# Side-chain changes in a minibinder against a Sphingomonadaceae thioesterase domain

Target, a thioesterase domain-containing protein from Sphingomonadaceae: MDTTPAAMPPDAGWQVWEHDDPFEAANTRIFRATAFTPSEEELVRIGCRVLPANCNFLGGGHGGFIATLLDIAMGRNVLAATGTQGAPTVSMTVDFLRGAVAGDWLESRARLLRRTRRLAFSDAILVGPKGIVARGNGVFAIPQPGT

Starting binder, 71 residues: DDDEDEELLRALRLADDIFLDFIDEEYDEDDEEGDAQAISIYQTLHRGAAAGASSDELRDEAEDVVDYFRR

The site comprised strands with exposed hydrophobic residues (Leu113, Phe121, Ile125, Val139) and an arginine-rich surround (Arg98, Arg111, Arg114, Arg117, Arg118, Arg135). The binder met it with two helices and their connecting loop. Below, residues numbered 90 or higher belong to the target, and the rest to the binder.

All structures, and all gains, losses and neutral effects, were computed rather than measured. Each design was compared with the best one so far, called the template.

## 1. Phe19→Ile

Judged against the starting template, Phe19→Ile conferred diminished predicted binding. The first-helix ring had rested against Leu113 and Phe121, whereas isoleucine kept no stable contact. The shorter, branched side chain probably could not span this hydrophobic patch.

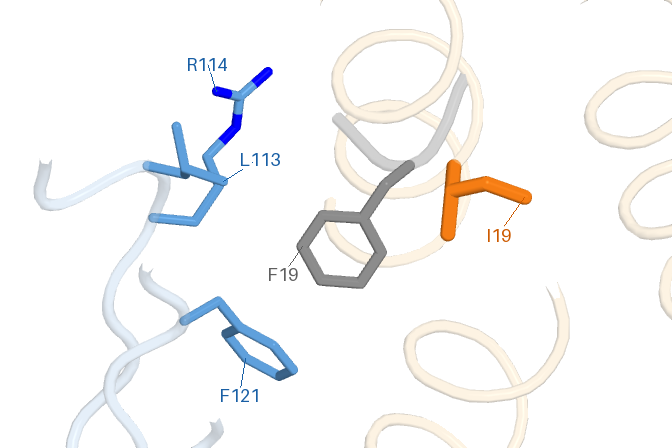
Phe19→Ile near target Leu113, Arg114 and Phe121, with the old side chain gray, the new one orange and target residues blue. Each close-up shows one of several predicted models, with close polar atoms joined by dashes; the text follows the consensus of the predictions, so the two can differ.

## 2. Arg13→Gln + Asp16→Leu + Glu29→Leu

The predicted effect of Arg13→Gln + Asp16→Leu + Glu29→Leu was to weaken binding greatly. Gln13 gained a hydrogen bond to Arg111, but Leu16 lost the salt bridge to it. In the loop, Leu29 traded its links to Arg117 and Arg118 for contact with Thr116. The polar losses may have contributed jointly.

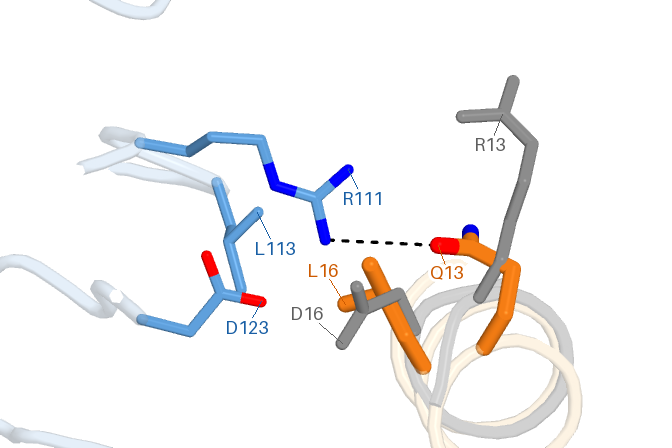
Asp16→Leu and Arg13→Gln near target Arg111, Leu113 and Asp123.

## 3. Asp16→Asn

Our model estimated that Asp16→Asn boosted binding. Aspartate had paired with Arg111 but lay close to the like-charged Asp123. Asparagine gave up the salt bridge, kept touching Leu113 and hydrogen-bonded to Asp123. Turning repulsion into a hydrogen bond apparently outweighed the loss. This design became the template.

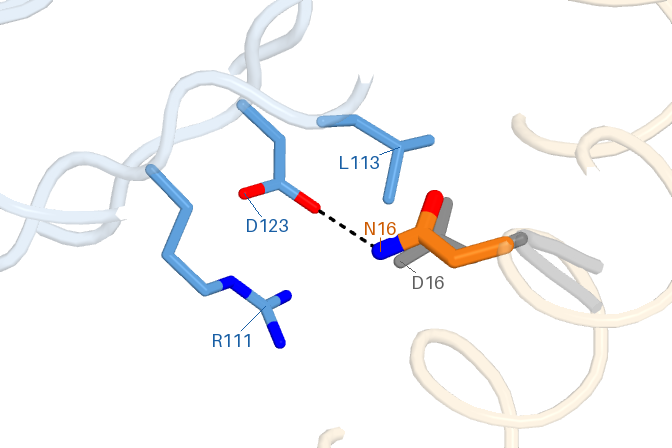
Asp16→Asn near target Arg111, Leu113 and Asp123.

## 4. Leu9→Phe

Leu9→Phe made predicted binding no different. The ring retained leucine's contacts with Ile125 and Ile132 and also reached Arg135, but nearby Asp1 and Asp5 lost hydrogen bonds. Leucine seemed sufficient and was kept.

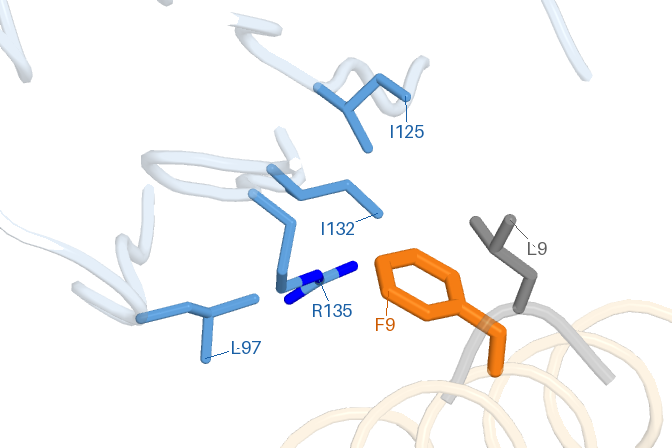
Leu9→Phe near target Leu97, Ile125, Ile132 and Arg135.

## 5. Phe19→Leu

With Phe19→Leu, modelled binding deteriorated sharply versus the template. Leucine still touched Phe121 but no longer Leu113. Together with the isoleucine result, this suggested that the patch needed an aromatic ring's size or flat shape, beyond hydrophobicity alone.

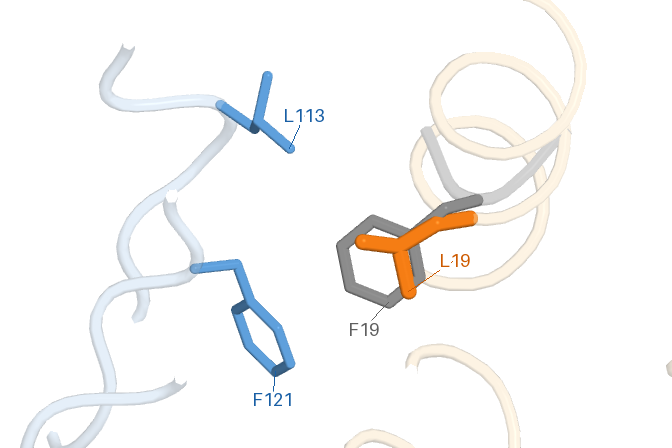
Phe19→Leu near target Leu113 and Phe121.

## 6. Asp24→Gly + Asp30→Glu + Ile39→Leu

For Asp24→Gly + Asp30→Glu + Ile39→Leu, predicted binding fell far below the template's. Salt bridges from position 24 to Arg114 and from position 30 to Arg117 disappeared. In the second helix, Leu39 kept Val139 but lost Leu119. Glycine may also have loosened the first helix; the effects could not be separated.

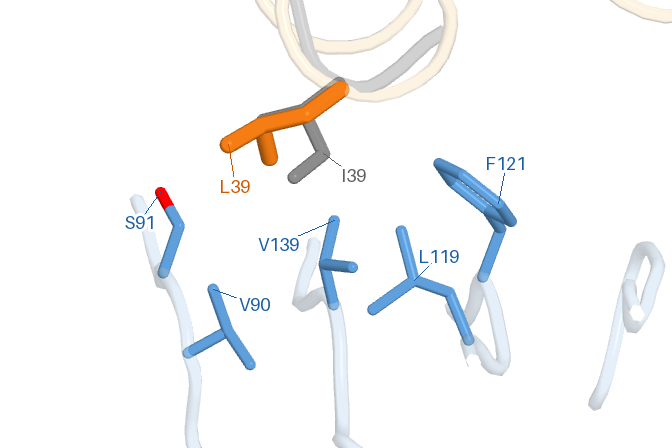
Ile39→Leu near target Leu119, Phe121 and Val139.

## 7. Leu8→Val + Phe19→Leu + Asp35→Val

Against the template, Leu8→Val + Phe19→Leu + Asp35→Val conferred much poorer predicted binding. The binder could not be placed reliably, leaving the new contacts unknown. Leu8 had only grazed the target, whereas Asp35 had paired with Arg118. Phe19→Leu, already costly alone, probably contributed.

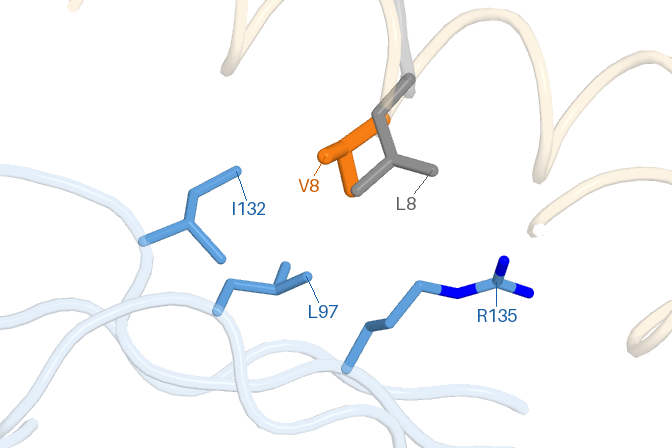
Leu8→Val near target Leu97, Ile132 and Arg135.

## 8. Leu12→Met + Glu26→Val + Glu32→Pro

The computed effect of Leu12→Met + Glu26→Val + Glu32→Pro was to strengthen binding. Leu12 had only brushed Arg135, while the longer, flexible methionine lay against Asp123, Ile125 and Arg135. Positions 26 and 32 had no lasting target contact before or after. Methionine offered the most visible explanation, though it was not isolated. All three mutations entered the template.

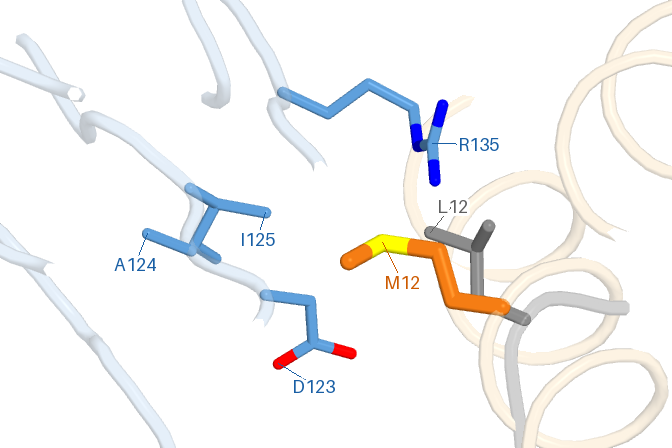
Leu12→Met near target Asp123, Ile125 and Arg135.

## 9. Leu20→Ile + Ile23→Val + Ile39→Asn

Our model estimated that Leu20→Ile + Ile23→Val + Ile39→Asn left binding about the same. Ile20 and Val23 preserved their predecessors' contacts with Leu113 and Arg114, as might suit conservative replacements. Asn39 exchanged Leu119 and Val139 for Phe121. The template was retained.

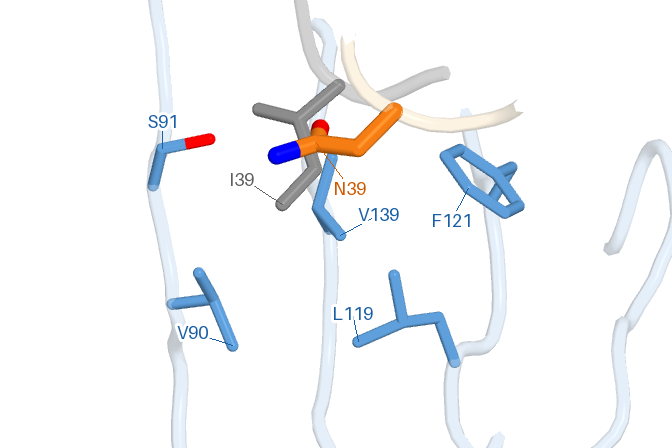
Ile39→Asn near target Leu119, Phe121 and Val139.

## 10. Asp35→Leu + Ala38→Phe + Gln43→His

Asp35→Leu + Ala38→Phe + Gln43→His made predicted binding much weaker. Leu35 stayed against Leu119 but could not pair with Arg118. Phe38 scarcely met Phe121, where alanine had fitted, hinting at limited room. His43 hydrogen-bonded to Ser91 and Asn137 instead of Ser91 and Thr93, and its added packing did not rescue the combination.

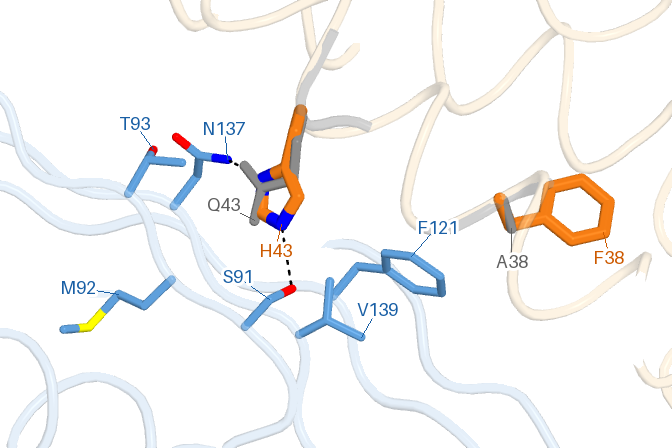
Gln43→His and Ala38→Phe near target Ser91, Thr93, Phe121 and Asn137.

## 11. Asp1→Glu + Met12→Leu + Tyr27→Arg

With Asp1→Glu + Met12→Leu + Tyr27→Arg, modelled binding deteriorated markedly. Glu1 kept the backbone hydrogen bond to Arg98, but Leu12 lost Asp123 and Ile125. Arg27 lost tyrosine's contact with Thr116 and introduced positive charge near an arginine-rich loop, where Glu29 also released Arg117. Either of the latter two mutations could have been costly.

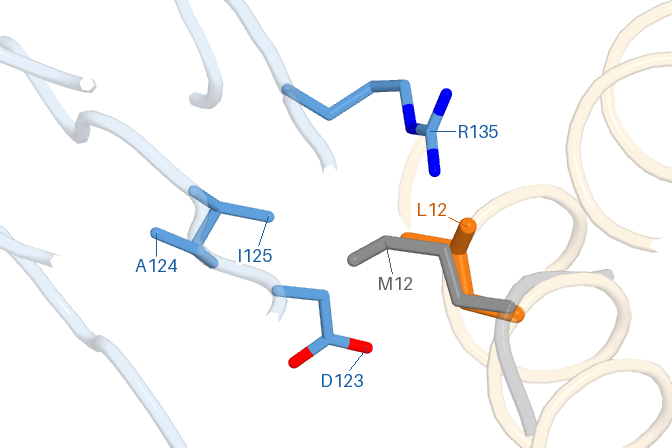
Met12→Leu near target Asp123, Ile125 and Arg135.

## 12. Ala11→Gly + Ile23→Leu + Glu29→Pro

For Ala11→Gly + Ile23→Leu + Glu29→Pro, predicted binding persisted essentially unchanged. Position 11 stayed off the target, and Leu23 still touched Arg114. Pro29 lost the Arg117 salt bridge but preserved the backbone hydrogen bond to Arg118, suggesting that the charge was dispensable here. None was adopted.

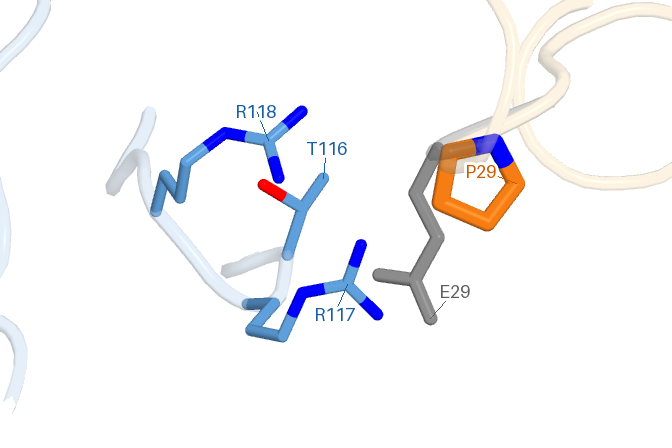
Glu29→Pro near target Thr116, Arg117 and Arg118.

## 13. Glu29→Asp

Judged against the template, Glu29→Asp conferred no appreciable change in predicted binding. The shorter acid paired with Arg118 as well as Arg117, but Asp30 lost its own bridge to Arg117. The gain and loss may have cancelled, and Glu29 was kept.

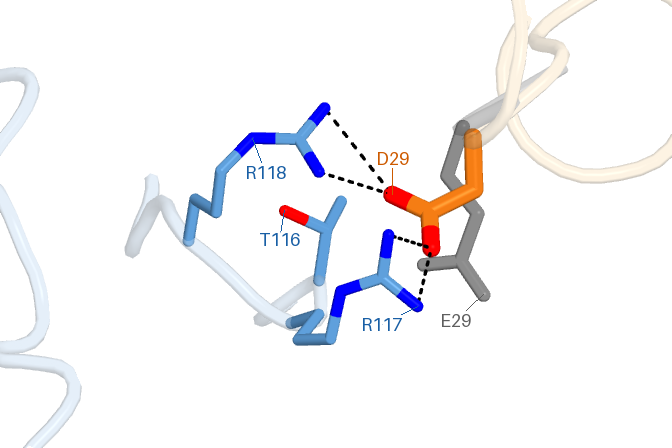
Glu29→Asp near target Thr116, Arg117 and Arg118.

## 14. Leu8→Val + Arg13→Asp + Glu25→Asn

The modelled effect of Leu8→Val + Arg13→Asp + Glu25→Asn was to strengthen binding. Arg13 had no stable partner, whereas aspartate formed a salt bridge with Arg111, which had lost Asp16 earlier. Val8 kept Leu97 and Ile132 but lost Arg135, and position 25 remained off the target. The charge reversal was a plausible cause, although untested alone. All three were carried forward.

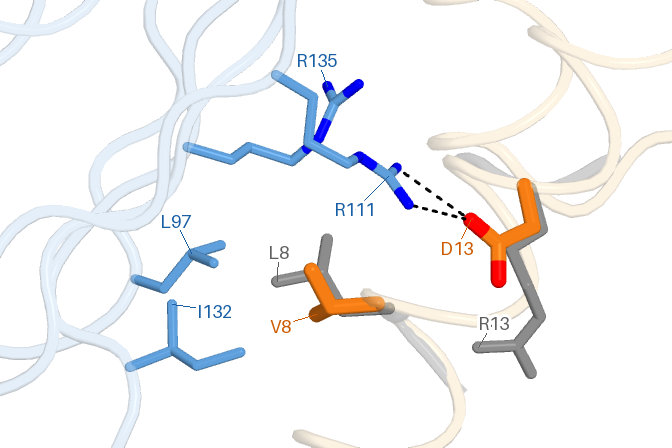
Leu8→Val and Arg13→Asp near target Leu97, Arg111, Ile132 and Arg135.

## 15. Asp30→Glu

Our model estimated that Asp30→Glu did not change binding, and it was not adopted. The longer acid lost the salt bridge to Arg117, which apparently contributed little. Design 6's decline therefore more likely involved its other mutations.

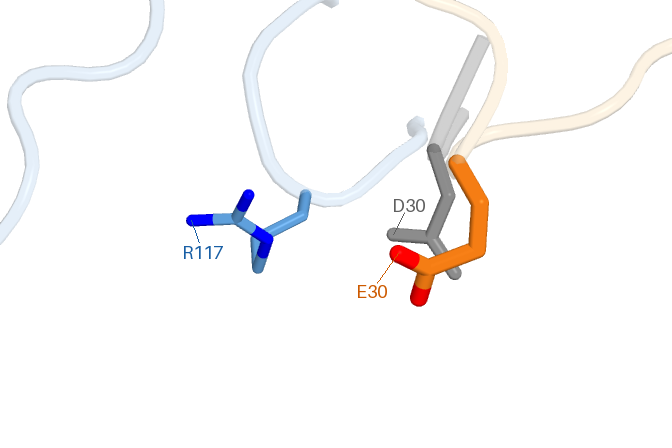
Asp30→Glu near target Arg117.

## 16. Ile41→Val + Glu63→Arg + Asp67→Ala

Ile41→Val + Glu63→Arg + Asp67→Ala made predicted binding no different. These positions, in the second and third helices, had no persistent target contact before or after, which probably explains the tolerance. The template stood.

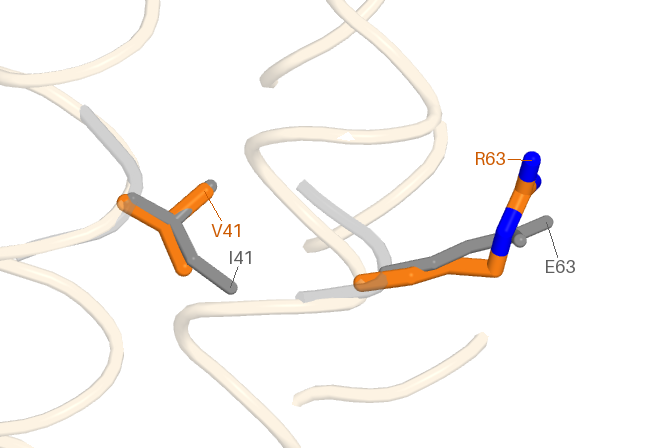
Ile41→Val and Glu63→Arg, with no target residue near enough to be drawn.

## 17. Gln43→Tyr

With Gln43→Tyr, computed binding held steady. Tyrosine hydrogen-bonded to Ser91 and covered Thr93, Asn137 and Val139, but gave up glutamine's hydrogen bond to Thr93. Broader contact brought no evident advantage, and Gln43 remained.

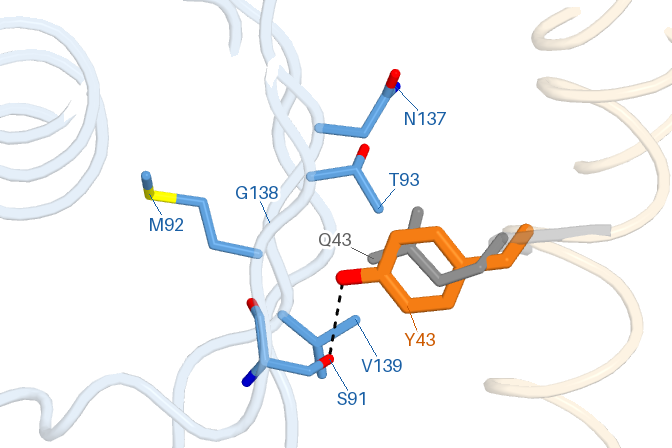
Gln43→Tyr near target Ser91, Thr93, Asn137 and Val139.

## 18. Val8→Ser + Asp24→Ser + Ile39→Thr

For Val8→Ser + Asp24→Ser + Ile39→Thr, predicted binding deteriorated relative to the template. Ser8 exchanged hydrophobic contact with Leu97 and Ile132 for a backbone hydrogen bond to Arg135. Ser24 lost the Arg114 salt bridge, and Thr39 lost Leu119. Because Asn39 had been tolerated in design 9, positions 8 and 24 were the likelier causes.

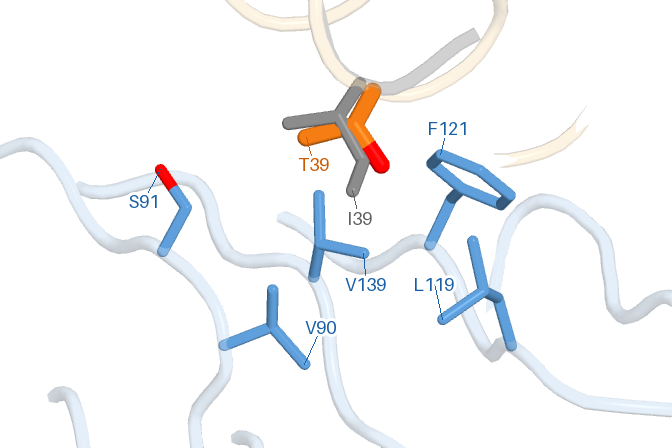
Ile39→Thr near target Leu119, Phe121 and Val139.

## The best design and the target's preferences

Design 14 was the best overall: DDDEDEEVLRAMDLANDIFLDFIDNVYDEDDPEGDAQAISIYQTLHRGAAAGASSDELRDEAEDVVDYFRR

It carried Leu8→Val + Leu12→Met + Arg13→Asp + Asp16→Asn + Glu25→Asn + Glu26→Val + Glu32→Pro. Its interface was modelled confidently, and its predicted binding far exceeded that of the starting binder.

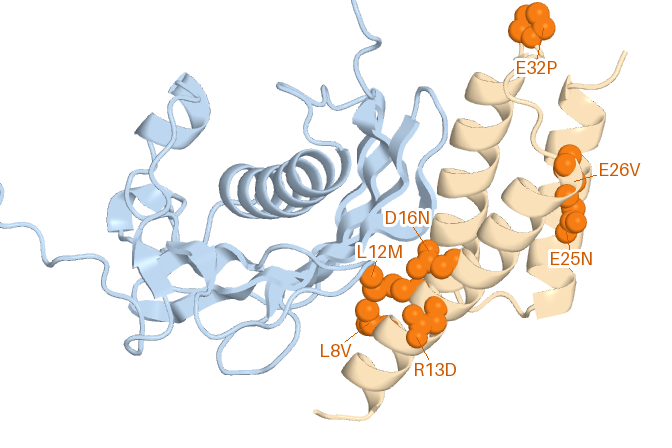
The final complex, with the target pale blue, the binder pale orange and side chains that differ from the start as orange spheres.

The predictions favored a hydrophobic face matched to the target's strands. Single mutations gave the firmest evidence, supporting aromatic Phe19 against Phe121 and a neutral hydrogen-bond donor, Asn16, beside Asp123. Combined mutations pointed to long, flexible Met12 reaching Ile125, hydrophobic Val8 near Ile132 and small Ala38 against Phe121. Aliphatic residues at 9, 20 and 23 extended this face. Gln43, Tyr42 and His46 supplied hydrogen bonds to the strands, although the last two were never varied.

Around this face, the predictions favored acids opposite arginines: Asp13 at Arg111, Asp24 at Arg114 and Asp35 at Arg118, none tested alone. The Arg117 salt bridges from positions 29 and 30 appeared individually dispensable. The changes to avoid were an aliphatic residue at 19 or an acid at 16 and, less certainly, shortening Met12, enlarging Ala38, placing arginine at 27 or removing the acids at 24 and 35.